Client: The target is a MarR-family transcriptional regulator from Pseudomonadota, possibly a single domain of it.
Target sequence: MSTTDDSAESGEEPAVSDTQTDEQRQRAKALAGDLHSIVGRLKRRFREESKARDLTPSQWSVLRRLELEGPATVTSLARAEGMRPQSMGATVAVLIDKGVLVGAPDPDDGRQTILSISPTFFDSLTKGRAARDMWLKGAIQARLSPAEQEDLARAIELLQRLVDT
Starting minibinder, the first template: DSVERLFEGYFSVAYHYFLYPKKRARENGDSGLSLKDIAEAAIAVFESMVEKARKKGRISEKEAREFAQLFKAFMKAILEEEQ

Predicted complex (target, then binder):
Amino acid sequence: MSTTDDSAESGEEPAVSDTQTDEQRQRAKALAGDLHSIVGRLKRRFREESKARDLTPSQWSVLRRLELEGPATVTSLARAEGMRPQSMGATVAVLIDKGVLVGAPDPDDGRQTILSISPTFFDSLTKGRAARDMWLKGAIQARLSPAEQEDLARAIELLQRLVDT
Amino acid sequence: DSVERLFEGYFSVAYHYFLYPKKRARENGDSGLSLKDIAEAAIAVFESMVEKARKKGRISEKEAREFAQLFKAFMKAILEEEQ
Repeated sequence: MSTTDDSAESGEEPAVSDTQTDEQRQRAKALAGDLHSIVGRLKRRFREESKARDLTPSQWSVLRRLELEGPATVTSLARAEGMRPQSMGATVAVLIDKGVLVGAPDPDDGRQTILSISPTFFDSLTKGRAARDMWLKGAIQARLSPAEQEDLARAIELLQRLVDT
Repeated sequence: DSVERLFEGYFSVAYHYFLYPKKRARENGDSGLSLKDIAEAAIAVFESMVEKARKKGRISEKEAREFAQLFKAFMKAILEEEQ
């Protein structure tokens, strides 16, 4: 009959060391949840302050890739996004129709189309980004004291360490 | 018009090159590239595309020259606005 104390003994030794570790784990879990929540809320507010809110997630992914990496072909975009070329072609066609992208024949291979962000839409992205930044600057100045702004700057340094490898 | 569409497309590609390196240069601080250097590179990209299109008979020599002058004037105007 083994209704024994063995379960209690293993709980006690790990509990002392685990209690300190468990408190650290609970704090990290709470911070991760809070960060996830506030990042989501900030991203939503940034979308509201910008003019790019009418794009689908796939369209946004293509646009962001072109913005960060420069002009590209449909084939290279499809590979980079893990999409079939036909599906990428359809996504790009919609973006061209909306005036977001412009296509031109590849000067080196006329069978390929080089895609770029249209100059007009590039300007609209810049203005939307500026409006988002102006809103955030205004919120910081209106709602945070100078000391709290220093705390925020320190927190940003910590967040950079989290995202750096 | 086919020629006008080609101009718009190459304009967009070359201007995109200007905006992309400009963004990276500002993120890296004083990495050594000026806006003038970046604009000259974009002009070179545009001129290369237009010359290849001329050689393939997609545009005339007159059209190629006019397009290059228009893009150069646009980049000059952008540089003056940034100052």
Structures and outcomes here are all computed predictions; no experiment stands behind any of them.

Client: Tag the first mutant better, worse or tie: p.Leu6Phe, p.Glu8Arg and p.Gly9Val on the binder's helix 1, plus p.Arg58Lys in a loop.

Consultant: Worse, by prediction, so the template stays. Its Leu6 packs on the target's Pro105, while Glu8, Gly9 and Arg58 make only marginal contacts. The mutant gets no reliable placement. Bulk added at positions 6 and 9 may be hard to fit, but four edits together can't be separated.

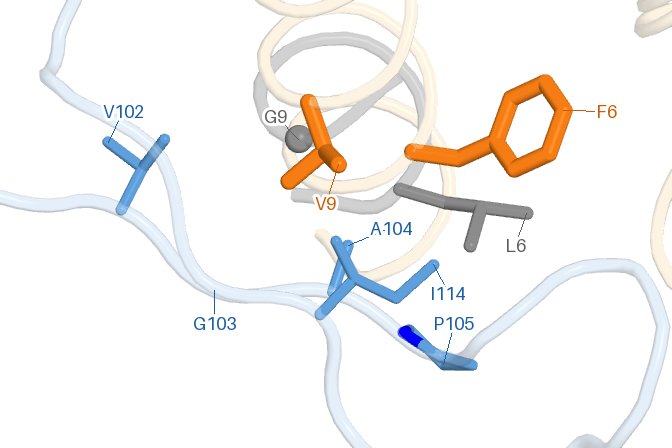
Close-up of p.Gly9Val and p.Leu6Phe, old side chains gray and new ones orange, with target residues Val102, Gly103, Ala104, Pro105 and Ile114 in blue. Throughout, dashed lines are the polar contacts of just the one model drawn; the discussion ignores those that don't recur across predictions.

Client: What would you expect if p.Tyr10Ile and p.Lys23Arg, both on helix 1, were applied to the binder and then tested against the target?

Consultant: Expect weaker binding, probably; the template is kept. Tyr10 packs on the target's Ala104 and hydrogen-bonds to the backbone of Pro105. Lys23 forms a salt bridge with the target's Glu67. Arginine keeps the positive charge, but isoleucine can't make a side-chain hydrogen bond, so position 10 is the likelier problem. The model can't place this mutant with confidence.

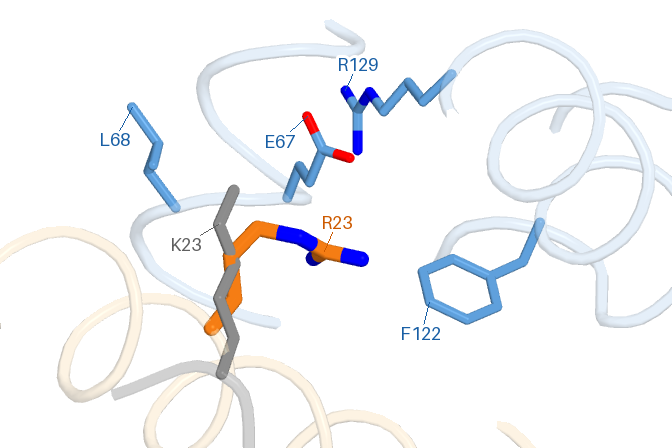
Close-up of p.Lys23Arg with target residues Glu67, Leu68, Phe122 and Arg129.

Client: Quick sanity check on p.Leu6Met with p.Lys52Tyr, the second on helix 2: gain, loss or wash?

Consultant: A predicted loss, and the template stands. Lys52 packs on the target's Pro107 and Asp108 and pairs its charge with Asp108. Tyrosine carries no positive charge, which probably hurts beside an aspartate. Leu6 changes too, though, and the modelled complex is too uncertain to show new contacts.

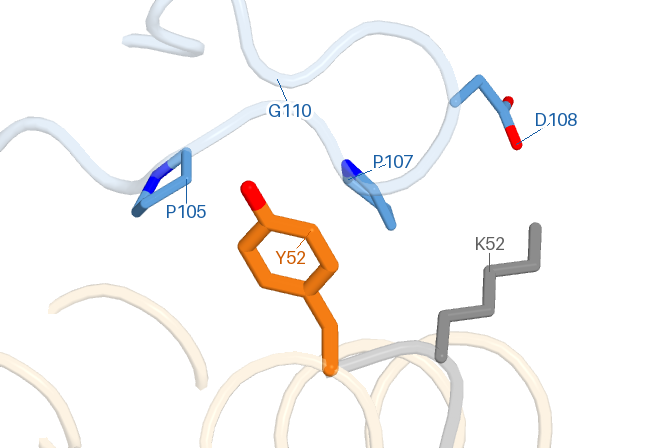
Close-up of p.Lys52Tyr with target residues Pro105, Pro107, Asp108 and Gly110.

Client: Better, worse or tie for p.Ser12Val plus p.Tyr17His on helix 1?

Consultant: Worse, as modelled; neither edit is carried forward. Ser12 sits against the target's Val102 and Pro119, with hydrogen bonds to Ser116 and the backbone of Ile117. Tyr17 packs on the target's Pro71. Valine has no hydroxyl to keep those bonds, a plausible cause, though the histidine may contribute. No trustworthy pose emerges.

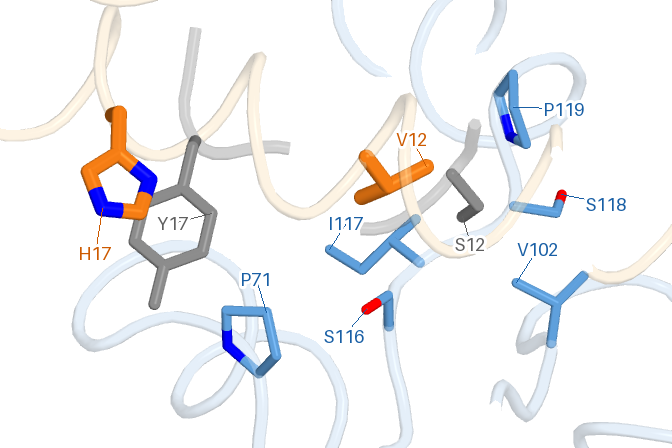
Close-up of p.Ser12Val and p.Tyr17His with target residues Pro71, Val102, Ser116, Ile117, Ser118 and Pro119.

Client: Now a single edit, p.Tyr20Arg on helix 1. What would you expect against the target?

Consultant: Expect weaker binding, likely, and this time only one edit can be responsible. The template's Tyr20 packs on the target's Glu67, Leu68 and Glu69 and hydrogen-bonds to Leu68's backbone. A positive charge might have been expected to suit those glutamates, so charge doesn't explain the result. With the mutant's position unresolved, the contacts don't either. Tyr20 stays.

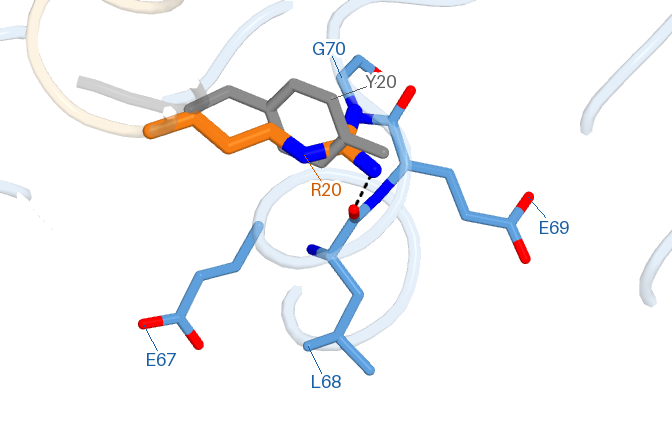
Close-up of p.Tyr20Arg with target residues Glu67, Leu68, Glu69 and Gly70.

Client: And p.Tyr10His with p.Tyr20Phe: gain, loss or wash?

Consultant: Loss, according to the model, so both tyrosines remain. Phenylalanine keeps the ring at position 20 but lacks the hydroxyl, so the side-chain hydrogen bond to the target's Leu68 backbone can't survive. Histidine also replaces the Tyr10 that rests on Ala104. Either could be to blame, and the prediction offers no dependable complex.

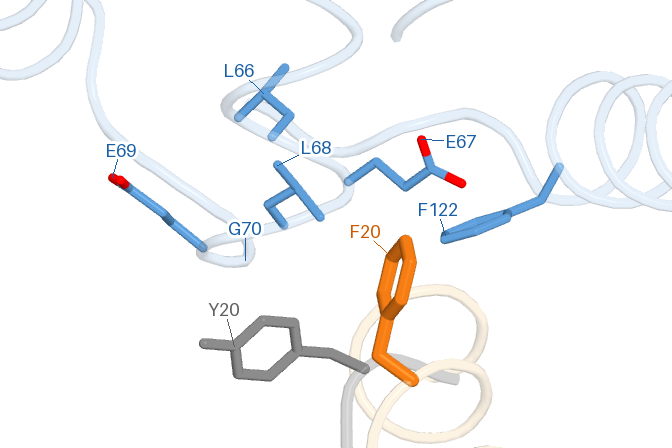
Close-up of p.Tyr20Phe, laid onto the earlier design's pose, with target residues Leu66, Glu67, Leu68, Glu69, Gly70 and Phe122.

Client: Tag p.Ser12Ala with p.Tyr15Phe, both helix 1: better, worse or tie?

Consultant: Worse, on the computed ranking, and the template is unchanged. Alanine, like valine earlier, removes the hydroxyl that serves the target's Ser116 and Ile117 backbone. Tyr15 packs on the target's Pro119, and phenylalanine could still do that, so the serine looks the likelier culprit. That is an inference; the pair is never split, and its pose is unclear.

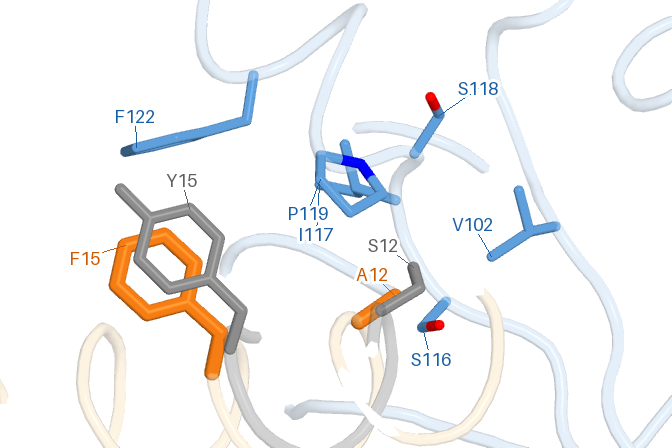
Close-up of p.Ser12Ala and p.Tyr15Phe with target residues Val102, Ser116, Ile117, Ser118, Pro119 and Phe122.

Client: What would you expect from p.Tyr17Arg on helix 1 together with p.Lys56Glu on helix 2?

Consultant: Expect weaker binding, in all likelihood; the template holds. Lys56 hydrogen-bonds to the backbone of the target's Pro107, close to acidic Asp108. Glutamate reverses the charge there, probably unfavorably. Tyr17 also gives up its aromatic ring against Pro71, so blame is shared, and the mutant's binding mode can't be pinned down.

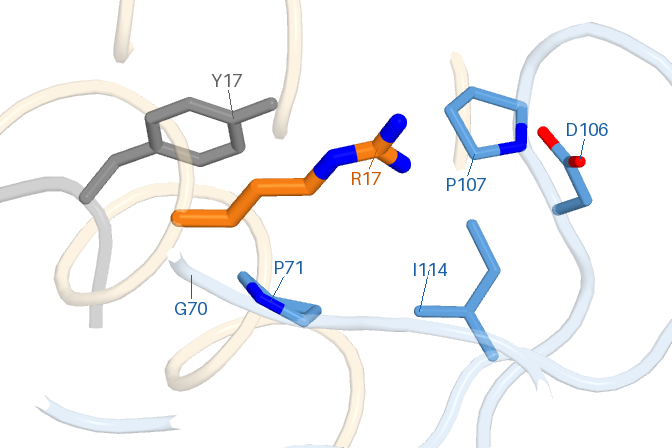
Close-up of p.Tyr17Arg with target residues Gly70, Pro71, Asp106, Pro107 and Ile114.

Client: Quick check on p.His16Asn with p.Lys23Arg, both helix 1: gain, loss or wash?

Consultant: A predicted gain, and both edits enter the template. His16 touches the target's Leu66, Gly70, Pro71, Ser116, Ile117 and Phe122, with hydrogen bonds to the backbones of Leu66 and Ile117. Asn16 keeps only Pro71, Ser116 and the Ile117 bond. Arg23 retains the salt bridge with Glu67. Fewer contacts don't explain a gain; perhaps a smaller polar side chain is enough at position 16.

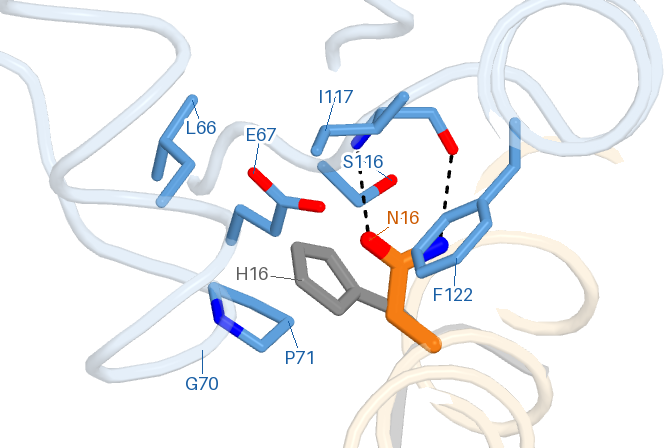
Close-up of p.His16Asn with target residues Leu66, Glu67, Gly70, Pro71, Ser116, Ile117 and Phe122.

Client: On that new template, p.Ser12Ala with p.Asn16His: better, worse or tie?

Consultant: Far worse, by prediction, so Ser12 and Asn16 stay. The mutant restores the earlier histidine and again strips the serine's hydroxyl. Losing the hydrogen bonds to the target's Ser116 and Ile117 backbone fits the drop, but the two edits can't be told apart, and the model commits to no pose.

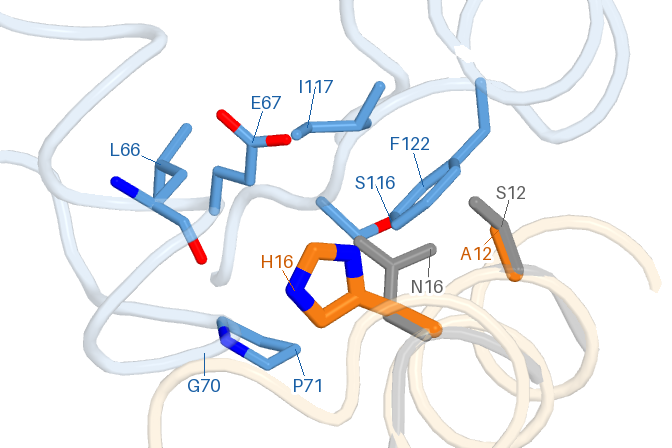
Close-up of p.Asn16His and p.Ser12Ala, laid onto the earlier design's pose, with target residues Leu66, Glu67, Gly70, Pro71, Ser116, Ile117 and Phe122.

Client: What would you expect if p.Tyr20Thr on helix 1 and p.Ala77Arg on helix 3 were applied?

Consultant: Expect stronger binding, probably; both edits join the template. Thr20 gives up Tyr20's packing on the target's Glu67 and Leu68 but hydrogen-bonds to Glu67's backbone. The binder's Arg24 gains a hydrogen bond to Leu68's backbone. Residue 77 has no steady target contact before or after. Threonine, small but with a hydroxyl, seems to suffice here, though its share of the gain isn't isolated.

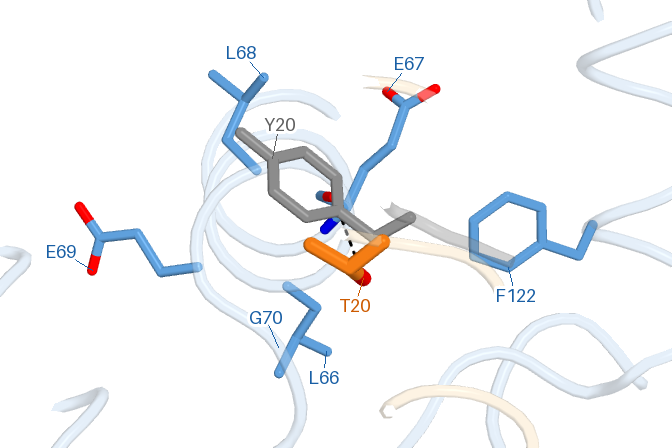
Close-up of p.Tyr20Thr with target residues Leu66, Glu67, Leu68, Glu69, Gly70 and Phe122.

Client: Gain, loss or wash for p.Phe11Tyr, p.Tyr17His and p.Arg24Asn on helix 1, with p.Lys56Glu on helix 2?

Consultant: A large predicted loss; none is kept. Phe11 has no steady contact in this template. Tyr17 packs on the target's Pro71, Arg24 bonds to Leu68's backbone, and Lys56 to Pro107's. Two positive side chains disappear, one replaced by a negative charge near the target's aspartates, which likely hurts. Four edits and an unsettled pose allow nothing firmer.

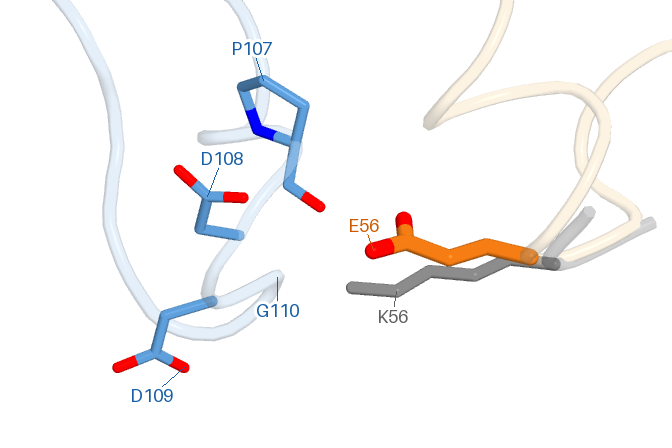
Close-up of p.Lys56Glu, laid onto the earlier design's pose, with target residues Pro107, Asp108, Asp109 and Gly110.

Client: Tag p.Leu6Phe plus p.Tyr10Val on helix 1: better, worse or tie?

Consultant: Far worse, the model says, and the template is retained. Valine can't replace Tyr10's side-chain hydrogen bond to the target's Pro105 backbone, which probably matters. Leu6, which also packs on Pro105, changes at the same time, so the damage can't be divided. The complex isn't confidently modelled.

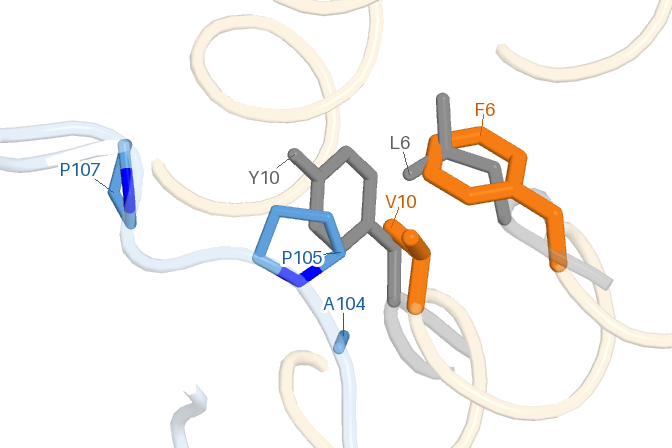
Close-up of p.Tyr10Val and p.Leu6Phe with target residues Ala104, Pro105 and Pro107.

Client: What would you expect from p.Tyr10His with p.Arg58Ile, the latter in a loop?

Consultant: Expect much weaker binding, likely; Tyr10 and Arg58 remain. Here the new contacts are visible. His10 still hydrogen-bonds to the target's Pro105 backbone but no longer packs on Ala104, and Ile58 loses Arg58's marginal contact with Pro105 and Gly110. The hydrogen bond alone appears insufficient; tyrosine's larger ring may be needed too.

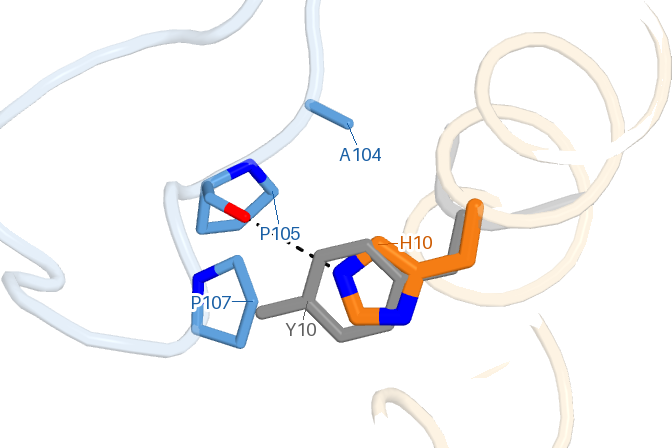
Close-up of p.Tyr10His with target residues Ala104, Pro105 and Pro107.

Client: One edit alone, p.Leu19Met on helix 1: gain, loss or wash?

Consultant: Gain, as predicted, and Met19 enters the template. Like Leu19, it packs on the target's Phe122. Nearby, Phe11 now packs on the target's Pro119, and Tyr15 packs on and hydrogen-bonds to Asp123. Methionine's flexible, nonpolar side chain may allow that better fit.

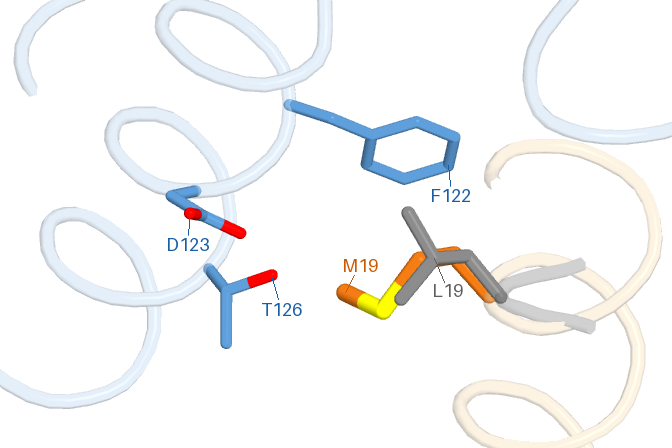
Close-up of p.Leu19Met with target residues Phe122, Asp123 and Thr126.

Client: Better, worse or tie for p.Asn28Leu on helix 1 with p.Lys76Arg on helix 3?

Consultant: Tie, by prediction, and the template is left alone. Neither position has a steady target contact before or after, which fits the flat result.

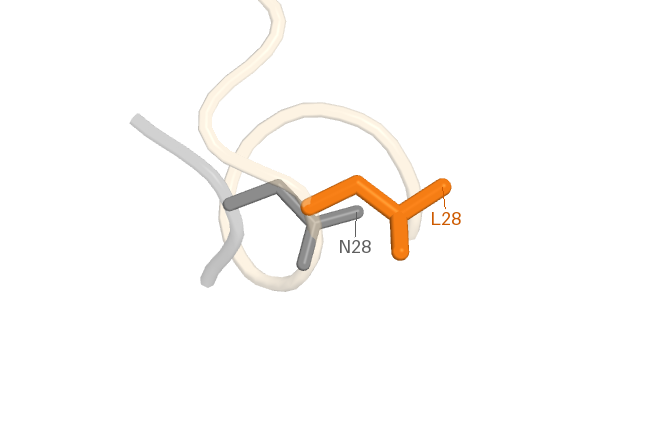
Close-up of p.Asn28Leu, where no target residue is close enough to be drawn.

Client: What would you expect from p.Glu4Lys, p.Tyr17Asn and p.Arg24Lys on helix 1, with p.Leu33Val in a loop?

Consultant: Expect stronger binding, probably; all four are carried forward. Lys24 keeps the hydrogen bond to the target's Leu68 backbone. Asn17 has only a marginal contact with Pro71, and the binder's Val13 stops packing on Ile114. Residues 4 and 33 touch nothing steadily. The contacts don't explain this gain, and no single edit earns the credit.

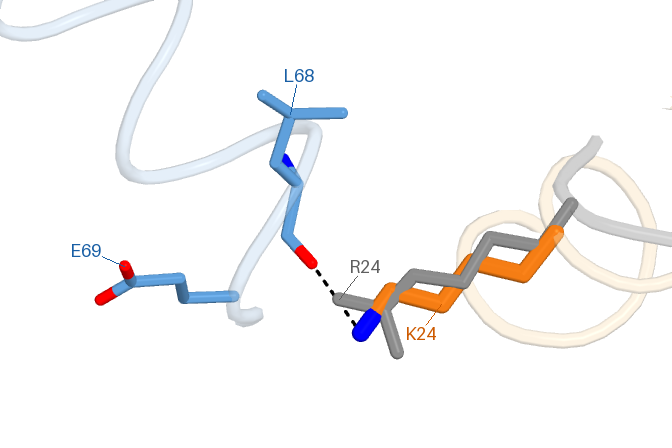
Close-up of p.Arg24Lys with target residues Leu68 and Glu69.

Client: And p.Phe74Leu on helix 3: gain, loss or wash?

Consultant: A wash, on the computed ranking, so Phe74 stays. Neither side chain has a steady contact with the target, consistent with little change.

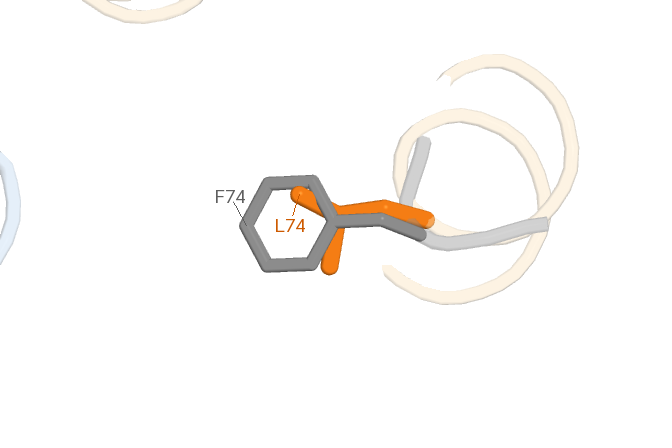
Close-up of p.Phe74Leu, where no target residue is close enough to be drawn.

Client: Which design finishes best?

Consultant: The template carrying p.Glu4Lys, p.His16Asn, p.Tyr17Asn, p.Leu19Met, p.Tyr20Thr, p.Lys23Arg, p.Arg24Lys, p.Leu33Val and p.Ala77Arg. It is predicted to be far better than the start, with a confident modelled interface.
Final sequence: DSVKRLFEGYFSVAYNNFMTPKRKARENGDSGVSLKDIAEAAIAVFESMVEKARKKGRISEKEAREFAQLFKAFMKRILEEEQ

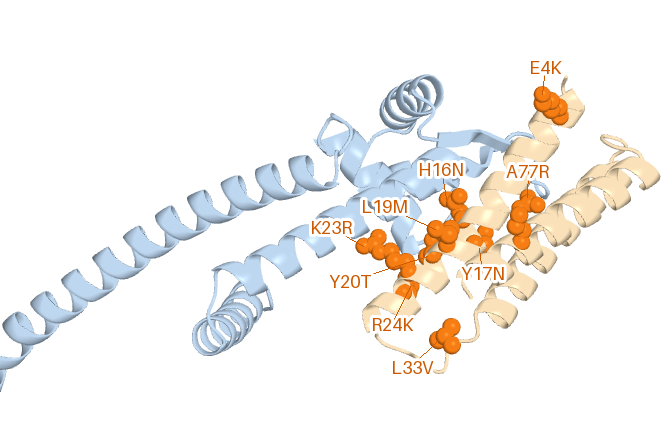
The whole final complex, target pale blue and binder pale orange, with side chains that differ from the start as orange spheres.

Client: So what does this target want from a binder?

Consultant: The predictions favor a helix 1 that carries most of the interface, with helix 2 in support. At position 10 they favor tyrosine, for Ala104 and the Pro105 backbone; isoleucine, valine and histidine all lose, though always alongside another edit. At 12 they favor a small side chain with a hydroxyl, since alanine and valine lose, again in company. Leucine at 6 is the safer choice against Pro105.

Position 19 wants a flexible nonpolar side chain against Phe122, and methionine's advantage over leucine is the clearest lesson, because it was tested alone. At 20, threonine does well in a pair, while arginine fails alone. Asparagine serves at 16 and is tolerated at 17, both within groups of edits. A positive charge suits 23, facing Glu67, and 24 favors lysine or arginine over asparagine, with less certainty.

On helix 2, keep lysine at 52 for Asp108 and at 56 for the Pro107 backbone. Avoid negative charge there, and avoid trading away side chains that hydrogen-bond to the target for purely greasy ones. Edits at 28, 74 and 76, away from the target, are expected to change little.